The target was an acylphosphatase from Alphaproteobacteria.

Target sequence: MKRVRAIIEGRVQGVWFRGWTVDEASKRGLDGWVRNRRDGSVEAVFAGDDGAVDEMLRACWQGPPAAQVSNVRAESVSEPVSAGFDQAPTA

Starting minibinder sequence: SEEARREARRLLRRQRRYLRRANRSLRRKRRQGLEESEEYREEREELLDDISDFLDGGGLAYVLSLVEGADPELAREIREFAREARRIRRELQ

In silico complex, binder last:
């Protein structure tokens, strides 16, 4: 089990990244959330099986079809997350 | 494929639930006279962004591409939802 915070950079807002992320993370059984950041990045927390988290991070490098991802940064975090995966408000 | 259709149904269900829940929250706040509150304005902006992501940012095209030609009833449901999303966007703008 692990929990990571990801910052996804590039042309990643306005391309349905959040909706895509909710579906992809839910399919992998991950808990957490995804949101837009006011600096133009997308931020997410993924919590669950180690392999599933790693697969999700790899998927974020691709993103939805309209996205152009230039970087994905991830770090381990300890903040609790609720069960399920949803969108969170822009920060 | 069958997997693609399942994905499209999941995506539609989630997007529809989110939009309707958010719109109900905004309607409630309008009935309470809260249109000028920071909370209302932030929620409105958030929903408009999400609708635009779906309608203009590739979400609709992606979901339709999963089923178009193979499941005309599901494609119709997706297009009906897009019309609902457009109506809500017009109301909020």
């Amino acid at each position: 089990m692990k929990r990571v915070r990801a910052i996804i950079e590039g042309r990643v807002q306005g391309v349905w990244f959040r909706g895509w992320t909710v579906d992809e993370a839910s399919k992998r059984g991950l808990d957490g959330w995804v949101r837009n950041r006011r600096d133009g990045s997308v931020e997410a927390v993924f919590a669950g099986d180690d392999g599933a988290v790693d697969e999700m991070l790899r998927a974020c490098w691709q993103g939805p079809p309209a996205a152009q991802v230039s970087n994905v940064r991830a770090e381990s975090v300890s903040e609790p997350v609720s069960a399920g995966f949803d969108q969170a408000p822009t920060a | 494929s069958e997997e693609a259709r399942r994905e499209a149904r999941r995506l539609l269900r989630r997007q529809r639930r989110y939009l309707r829940r958010a719109n109900r929250s905004l309607r409630r706040k309008r009935r309470q006279g809260l249109e000028e509150s920071e909370e209302y304005r932030e929620e409105r902006e958030e929903l408009l962004d999400d609708i635009s992501d779906f309608l203009d940012g590739g979400g609709l095209a992606y979901v339709l591409s999963l089923v178009e030609g193979a499941d005309p009833e599901l494609a119709r449901e997706i297009r009906e939802f897009a019309r609902e999303a457009r109506r809500i966007r017009r109301e909020l703008q």

All structures and binding changes described here were predicted by computation, not observed in experiments.

## Mutant 1: Y62E

Y62E was predicted to be neutral for binding, relative to the parent sequence. In binder helix 3, Tyr62 had rested against target Trp16 and Pro65. Glu62 instead formed a salt bridge with target Arg11 and a hydrogen bond to target Gln68. The binder shifted, gaining contacts with target Pro65 and Trp20 through helix 1 but losing those with target Lys27. These exchanges may have offset one another, and the edit was not kept.

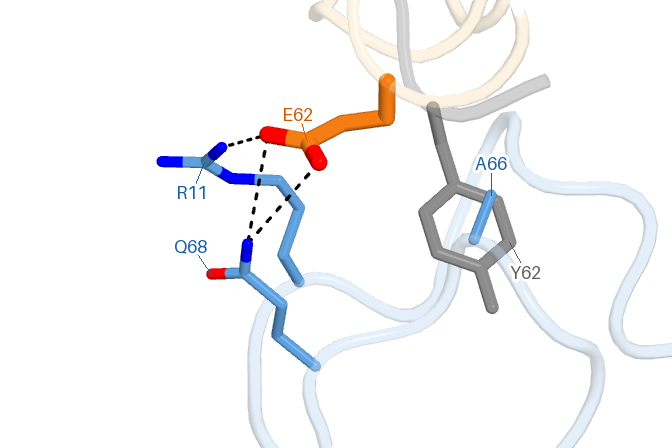
Y62E near target Arg11, Ala66 and Gln68, with the old binder laid onto the new pose, the old side chain in gray, the new one in orange and target residues in blue. Each close-up shows one of several predicted models, with close polar atoms joined by dashes; the text follows the consensus of the predictions, so the two can differ.

## Mutant 2: V63L

The predicted binding outcome for V63L, compared with the parent sequence, was a loss. Both valine and leucine at this helix 3 position only grazed target Trp16, so the contacts did not explain the decline. Binder Val63 was retained.

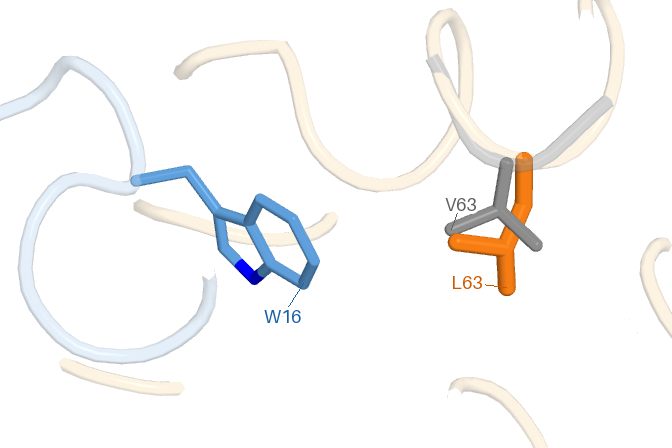
V63L beside target Trp16.

## Mutant 3: L11K/Y62R

The predicted effect of L11K/Y62R on affinity was strongly detrimental, and the mutant could not be placed on the target with confidence. Binder Leu11, in helix 1, had packed against target Trp16 and Asp23, and binder Tyr62 against target Trp16 and Pro65. Putting charged side chains in place of both may have disrupted the hydrophobic cover of this tryptophan, although the individual effects could not be separated. Neither edit was kept.

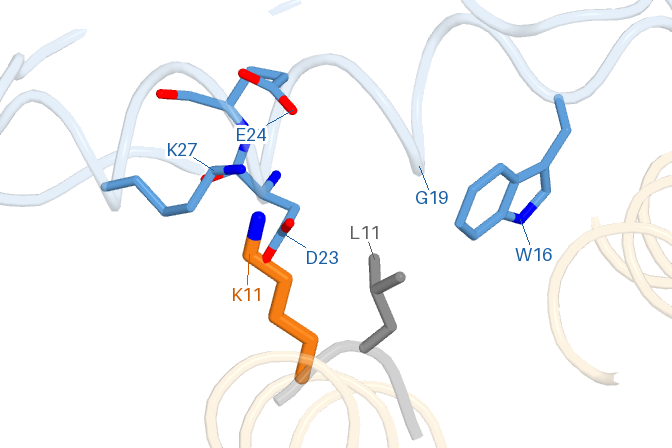
L11K near target Trp16, Asp23 and Lys27, with the mutant laid onto the earlier design's pose.

## Mutant 4: R14I

Once R14I was introduced, the modelled interaction weakened sharply. Arg14, in binder helix 1, had formed a salt bridge with target Asp23, whereas Ile14 made only marginal contact with target Val22. A branched, nonpolar side chain may have been a poor match for this partly acidic surface, giving up a polar interaction with little packing in return. The edit was discarded.

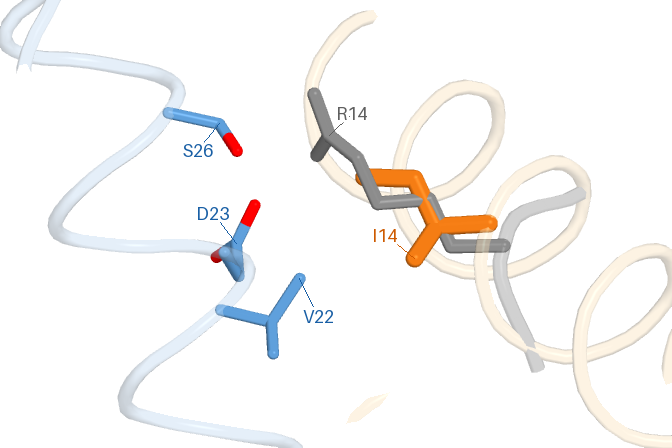
R14I near target Val22, Asp23 and Ser26.

## Mutant 5: D50E/D53E

D50E/D53E was likely detrimental to binding, relative to the parent sequence. Both edits lengthened acidic side chains in binder helix 2. Glu50 kept the hydrogen bond to target Gln87 and added another to target Trp16, along with a salt bridge to target Arg18. Glu53 preserved the aspartate's packing against target Gly14 and Trp16 and its salt bridge to Arg18. However, binder Tyr62 lost contact with target Trp16, so the longer side chains may have gained polar contacts at the expense of nearby packing. Both aspartates were retained.

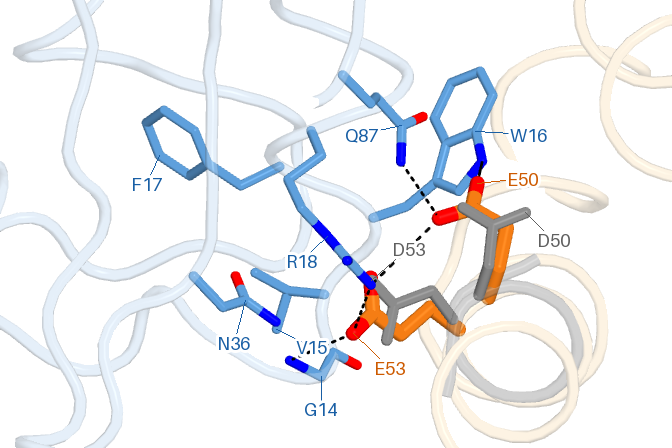
D50E/D53E near target Gly14, Trp16, Arg18 and Gln87.

## Mutant 6: L11F

For L11F, the computed outcome against the parent sequence was a large loss in binding. Binder Phe11 still packed against target Trp16 but lacked the leucine's contact with target Asp23. Binder Phe54 also came away from Trp16, and binder Arg10 from target Lys27, although binder Asp53 gained a hydrogen bond to the backbone of target Gly14. The aromatic ring was probably too bulky for this site, and the edit was dropped.

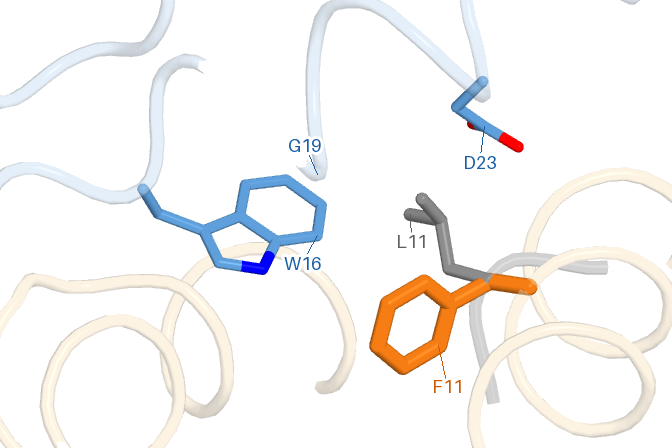
L11F near target Trp16, Gly19 and Asp23.

## Mutant 7: G59L

The expected effect of G59L on affinity was severely detrimental. Gly59, in binder helix 3, had lain just within reach of target Trp16, and Leu59 packed directly against it. Contacts also changed along helix 1: binder Tyr18 engaged target Asp86 and Gln87, while binder Glu7 lost its salt bridge to target Lys27. These distant changes suggested that there was little room for a side chain at position 59 without disturbing the fit. The glycine stayed.

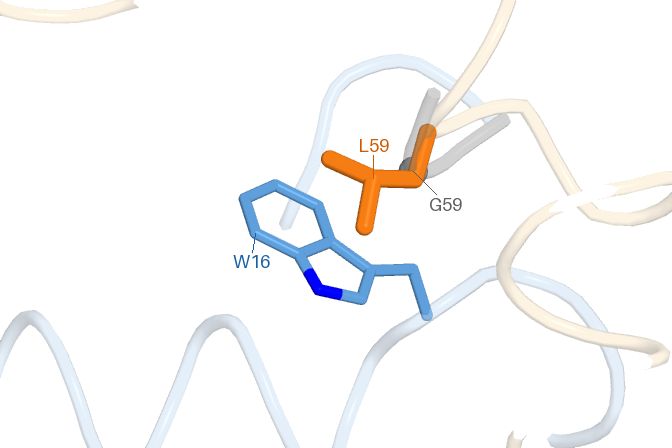
G59L beside target Trp16.

## Mutant 8: E7Q

With E7Q in place, the predicted interaction strengthened. Glu7, in binder helix 1, had formed a salt bridge with target Lys27 but also sat close to the negatively charged target Asp23 and Glu24. Gln7 touched these residues only lightly, and binder Arg10 no longer packed against Lys27. Relief of charge repulsion probably outweighed the lost contacts. This mutant became the parent sequence.

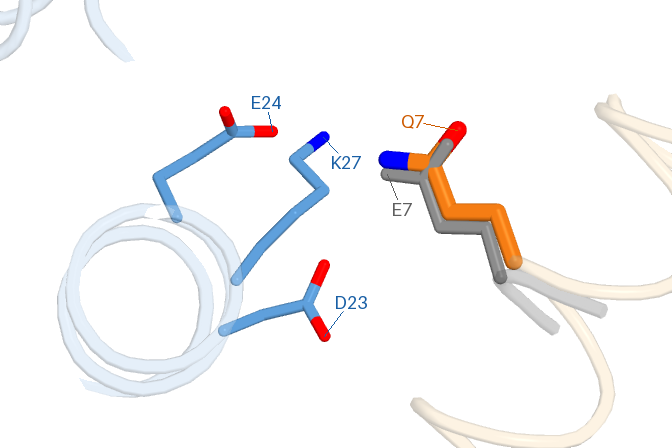
E7Q near target Asp23, Glu24 and Lys27.

## Mutant 9: E46F/G59L

Relative to the parent sequence, E46F/G59L was predicted to be highly detrimental to binding, and no reliable complex emerged. Glu46, in binder helix 2, had formed a salt bridge with target Arg18, packed against target Pro89 and hydrogen-bonded to target Thr90, including its backbone. Phenylalanine could supply none of these polar interactions. Because G59L, beside target Trp16, had already fared badly alone, the cost of E46F itself remained unknown. Neither edit was kept.

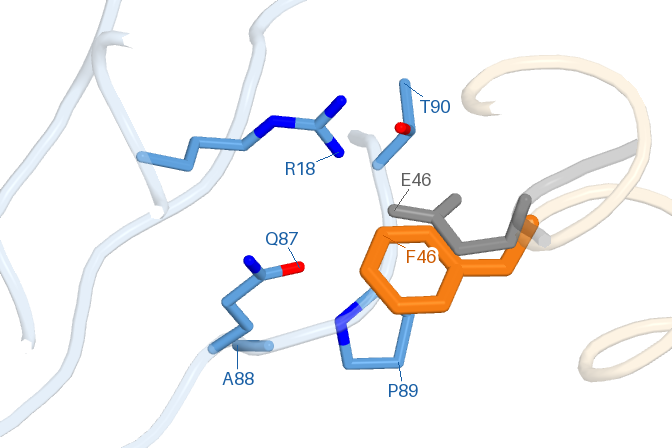
E46F near target Arg18, Pro89 and Thr90.

## Mutant 10: E35R

The modelled binding outcome for E35R, set against the parent sequence, was essentially unchanged. Position 35 lay in a binder loop where neither side chain made lasting contact with the target, which probably explained why reversing the charge mattered so little. The edit was not adopted.

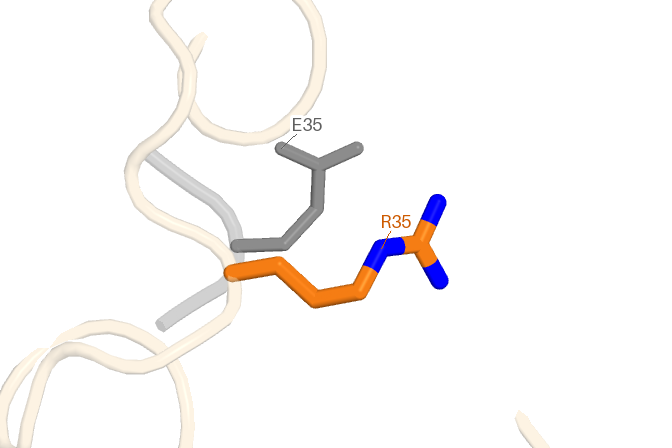
E35R, with no target residue close enough to be drawn.

## Mutant 11: Y18L

The predicted effect of Y18L on affinity was beneficial. Tyrosine and leucine at this helix 1 position both merely brushed target Gln87. The gains appeared elsewhere, as binder Arg10 recovered its packing against target Lys27 and binder Asp50 formed a salt bridge with target Arg18. The smaller side chain may have let the helices settle more favorably, although its own contacts did not account for the result. Y18L joined E7Q in the parent sequence.

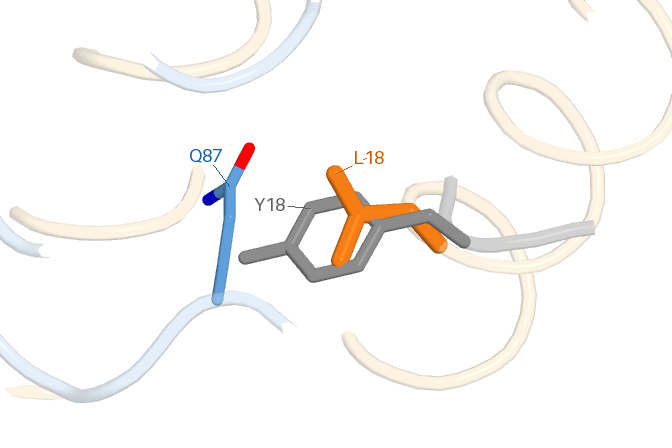
Y18L beside target Gln87.

## Mutant 12: L11I/R14H

Once L11I/R14H was introduced, the computed interaction strengthened. Binder Ile11 preserved the leucine's packing against target Trp16 and Asp23. Binder His14 packed against target Val22, as the arginine did in the parent sequence, but gave up the salt bridge to Asp23. Further along helix 1, binder Arg17 gained a salt bridge with target Asp86, and binder Leu18 packed against target Gln87.

The salt bridge at position 14 was therefore dispensable in this context, and its loss may not have been the whole reason R14I fared poorly. Histidine, unlike isoleucine, remained polar and made substantial contact with Val22. Neither edit could be credited alone, and both entered the parent sequence.

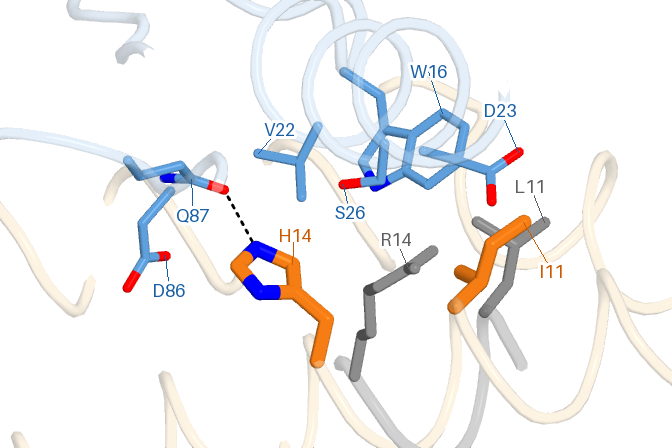
L11I/R14H near target Trp16, Val22, Asp23, Asp86 and Gln87.

## Mutant 13: E42P

E42P was likely neutral for binding, relative to the parent sequence. Glu42, in binder helix 2, had only skimmed target Arg38, and Pro42 made no persistent target contact. Proline often disrupts helices, but it appeared to be tolerated at this peripheral position. The edit was not carried forward.

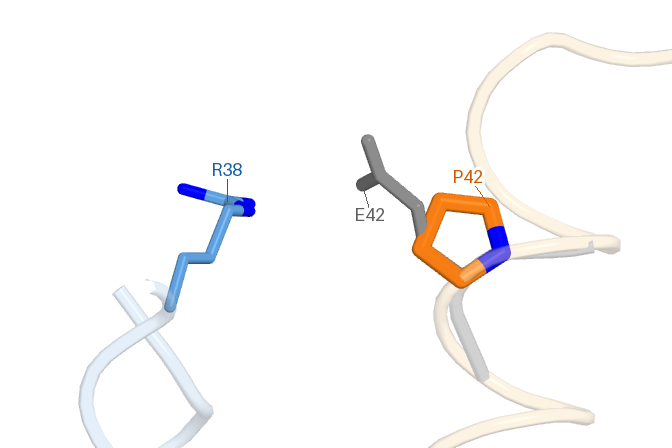
E42P near target Arg38.

## Mutant 14: Q7F/D50I

With the parent sequence as the reference, the predicted outcome for Q7F/D50I was a loss in binding. Binder Gln7, which by now hydrogen-bonded to target Asp23, gave way to a phenylalanine resting on target Lys27. Binder Ile50 only grazed target Arg18 and Gln87, lacking the aspartate's salt bridge to the former and hydrogen bond to the latter. The new packing, including that of binder Gln15 against target Trp16, apparently did not compensate for the polar contacts. The loss could not be assigned to either edit, and both were discarded.

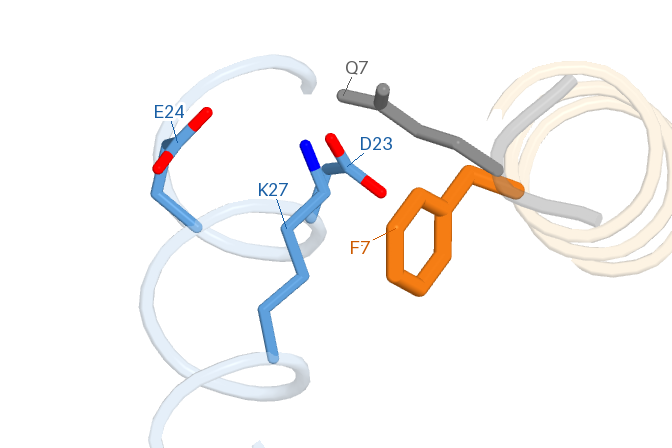
Q7F near target Asp23, Glu24 and Lys27.

## Mutant 15: L18V

No appreciable effect on affinity was expected from L18V. Binder Val18 packed against target Gln87 as the leucine had, suggesting that either aliphatic side chain was sufficient for this contact. Leucine remained in the parent sequence.

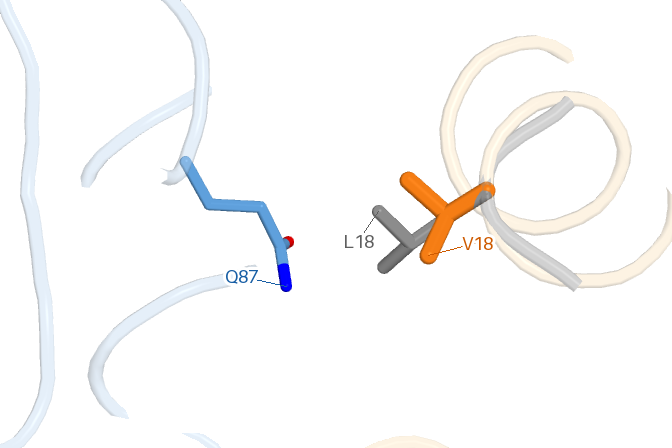
L18V beside target Gln87.

## Mutant 16: E42Q

After E42Q was introduced, the modelled interaction persisted largely unaltered. Binder Gln42 lacked the glutamate's faint contact with target Arg38. Together with E42P, this suggested that the negative charge at this position contributed little. The edit was not kept.

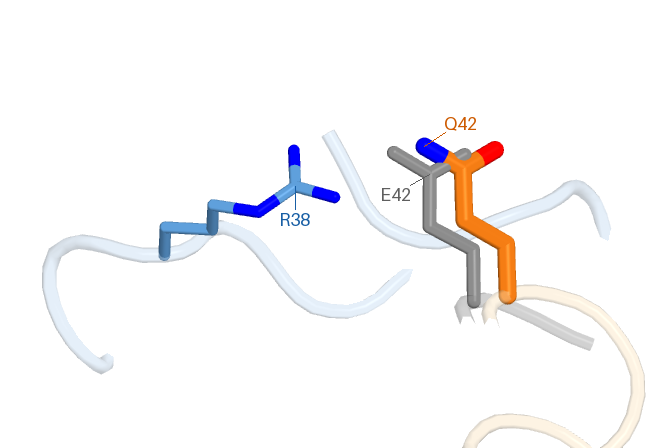
E42Q near target Arg38.

## Mutant 17: Q7I/F54T

Q7I/F54T was predicted to be very detrimental to binding, relative to the parent sequence. Binder Ile7 lost the hydrogen bond to target Asp23 and made only slight contact with target Trp20. In binder helix 2, Thr54 still touched target Trp16, but offered much less nonpolar surface than phenylalanine. The binder shifted, with Ile11 moving from target Asp23 toward Gly19 and Trp20. The salt bridges from binder Arg17 to target Asp86 and from binder Glu46 to target Arg18 also broke. Either edit could have caused the rearrangement, and neither was retained.

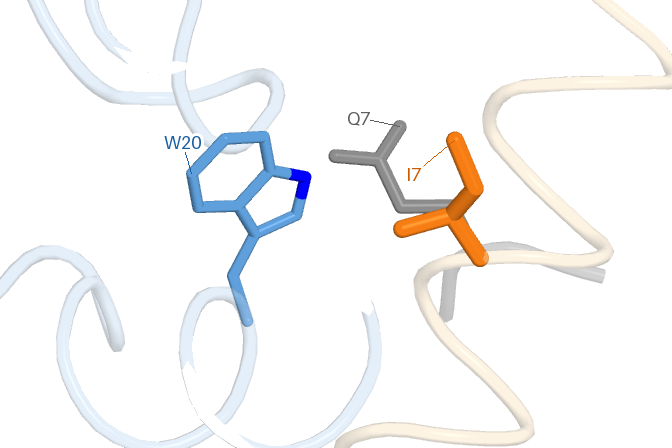
Q7I near target Trp20, with the old binder laid onto the new pose.

## Mutant 18: D50S

The computed binding outcome for D50S was about even with the parent sequence. Binder Ser50 kept the hydrogen bond to target Gln87 but not the salt bridge to target Arg18, and binder Arg17 lost its pairing with target Asp86. A small hydrogen-bonding side chain thus seemed sufficient here, perhaps because binder Glu46 and Asp53 still paired with Arg18. The edit was not adopted.

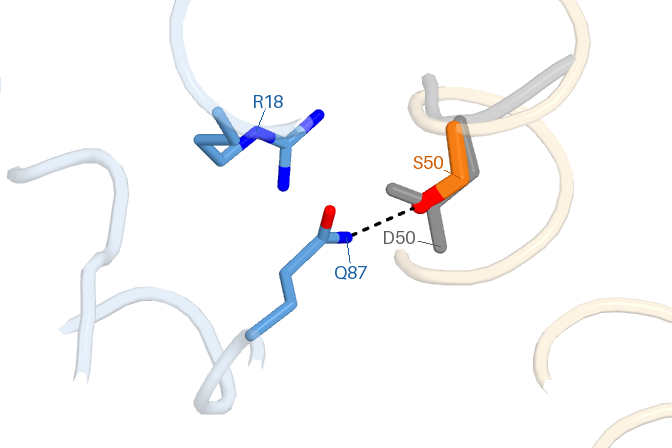
D50S near target Arg18 and Gln87.

## Final design and target preferences

The best design was mutant 12, which carried E7Q/L11I/R14H/Y18L, all in helix 1. It was predicted to bind far better than the starting design, and its interface was modelled with confidence.

Final sequence: SEEARRQARRILRHQRRLLRRANRSLRRKRRQGLEESEEYREEREELLDDISDFLDGGGLAYVLSLVEGADPELAREIREFAREARRIRRELQ

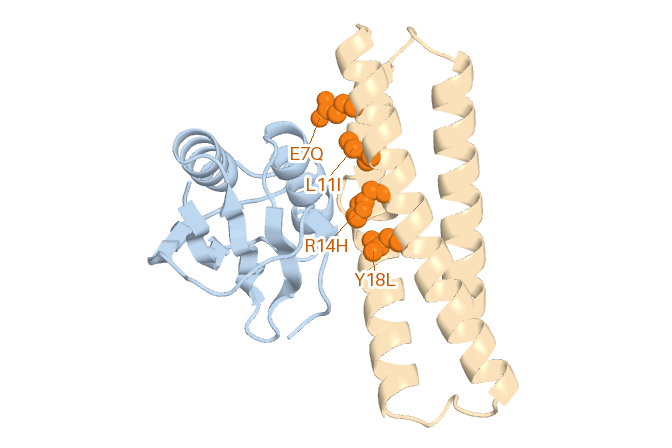
The final complex, with the target in pale blue, the binder in pale orange and side chains that differ from the start as orange spheres.

The predictions favored closely fitted packing around target Trp16, supplied by binder Ile11, Asp53, Phe54 and Tyr62. Position 11 suited a medium-sized aliphatic side chain, and position 59 suited glycine. Added bulk at binder positions 11, 59 or 63 was unfavorable, whereas Tyr62 could be exchanged for glutamate with a shift in pose.

Facing target Val22, Asp23 and Glu24, the predictions favored a neutral, polar glutamine at binder position 7 and, alongside Ile11, histidine at position 14. Binder Arg10 supplied the salt bridge to Asp23. Glutamate at position 7 and isoleucine at position 14 were best avoided.

Target Arg18 was met by acidic binder residues, with Glu46 also hydrogen-bonding to target Thr90. Near target Gln87, the predictions favored leucine or valine at binder position 18 and a short polar side chain at position 50. Paired edits that lengthened the aspartates at positions 50 and 53, or made polar interface positions hydrophobic, fared worse. Binder positions 35 and 42 offered no predicted gain from the substitutions tried.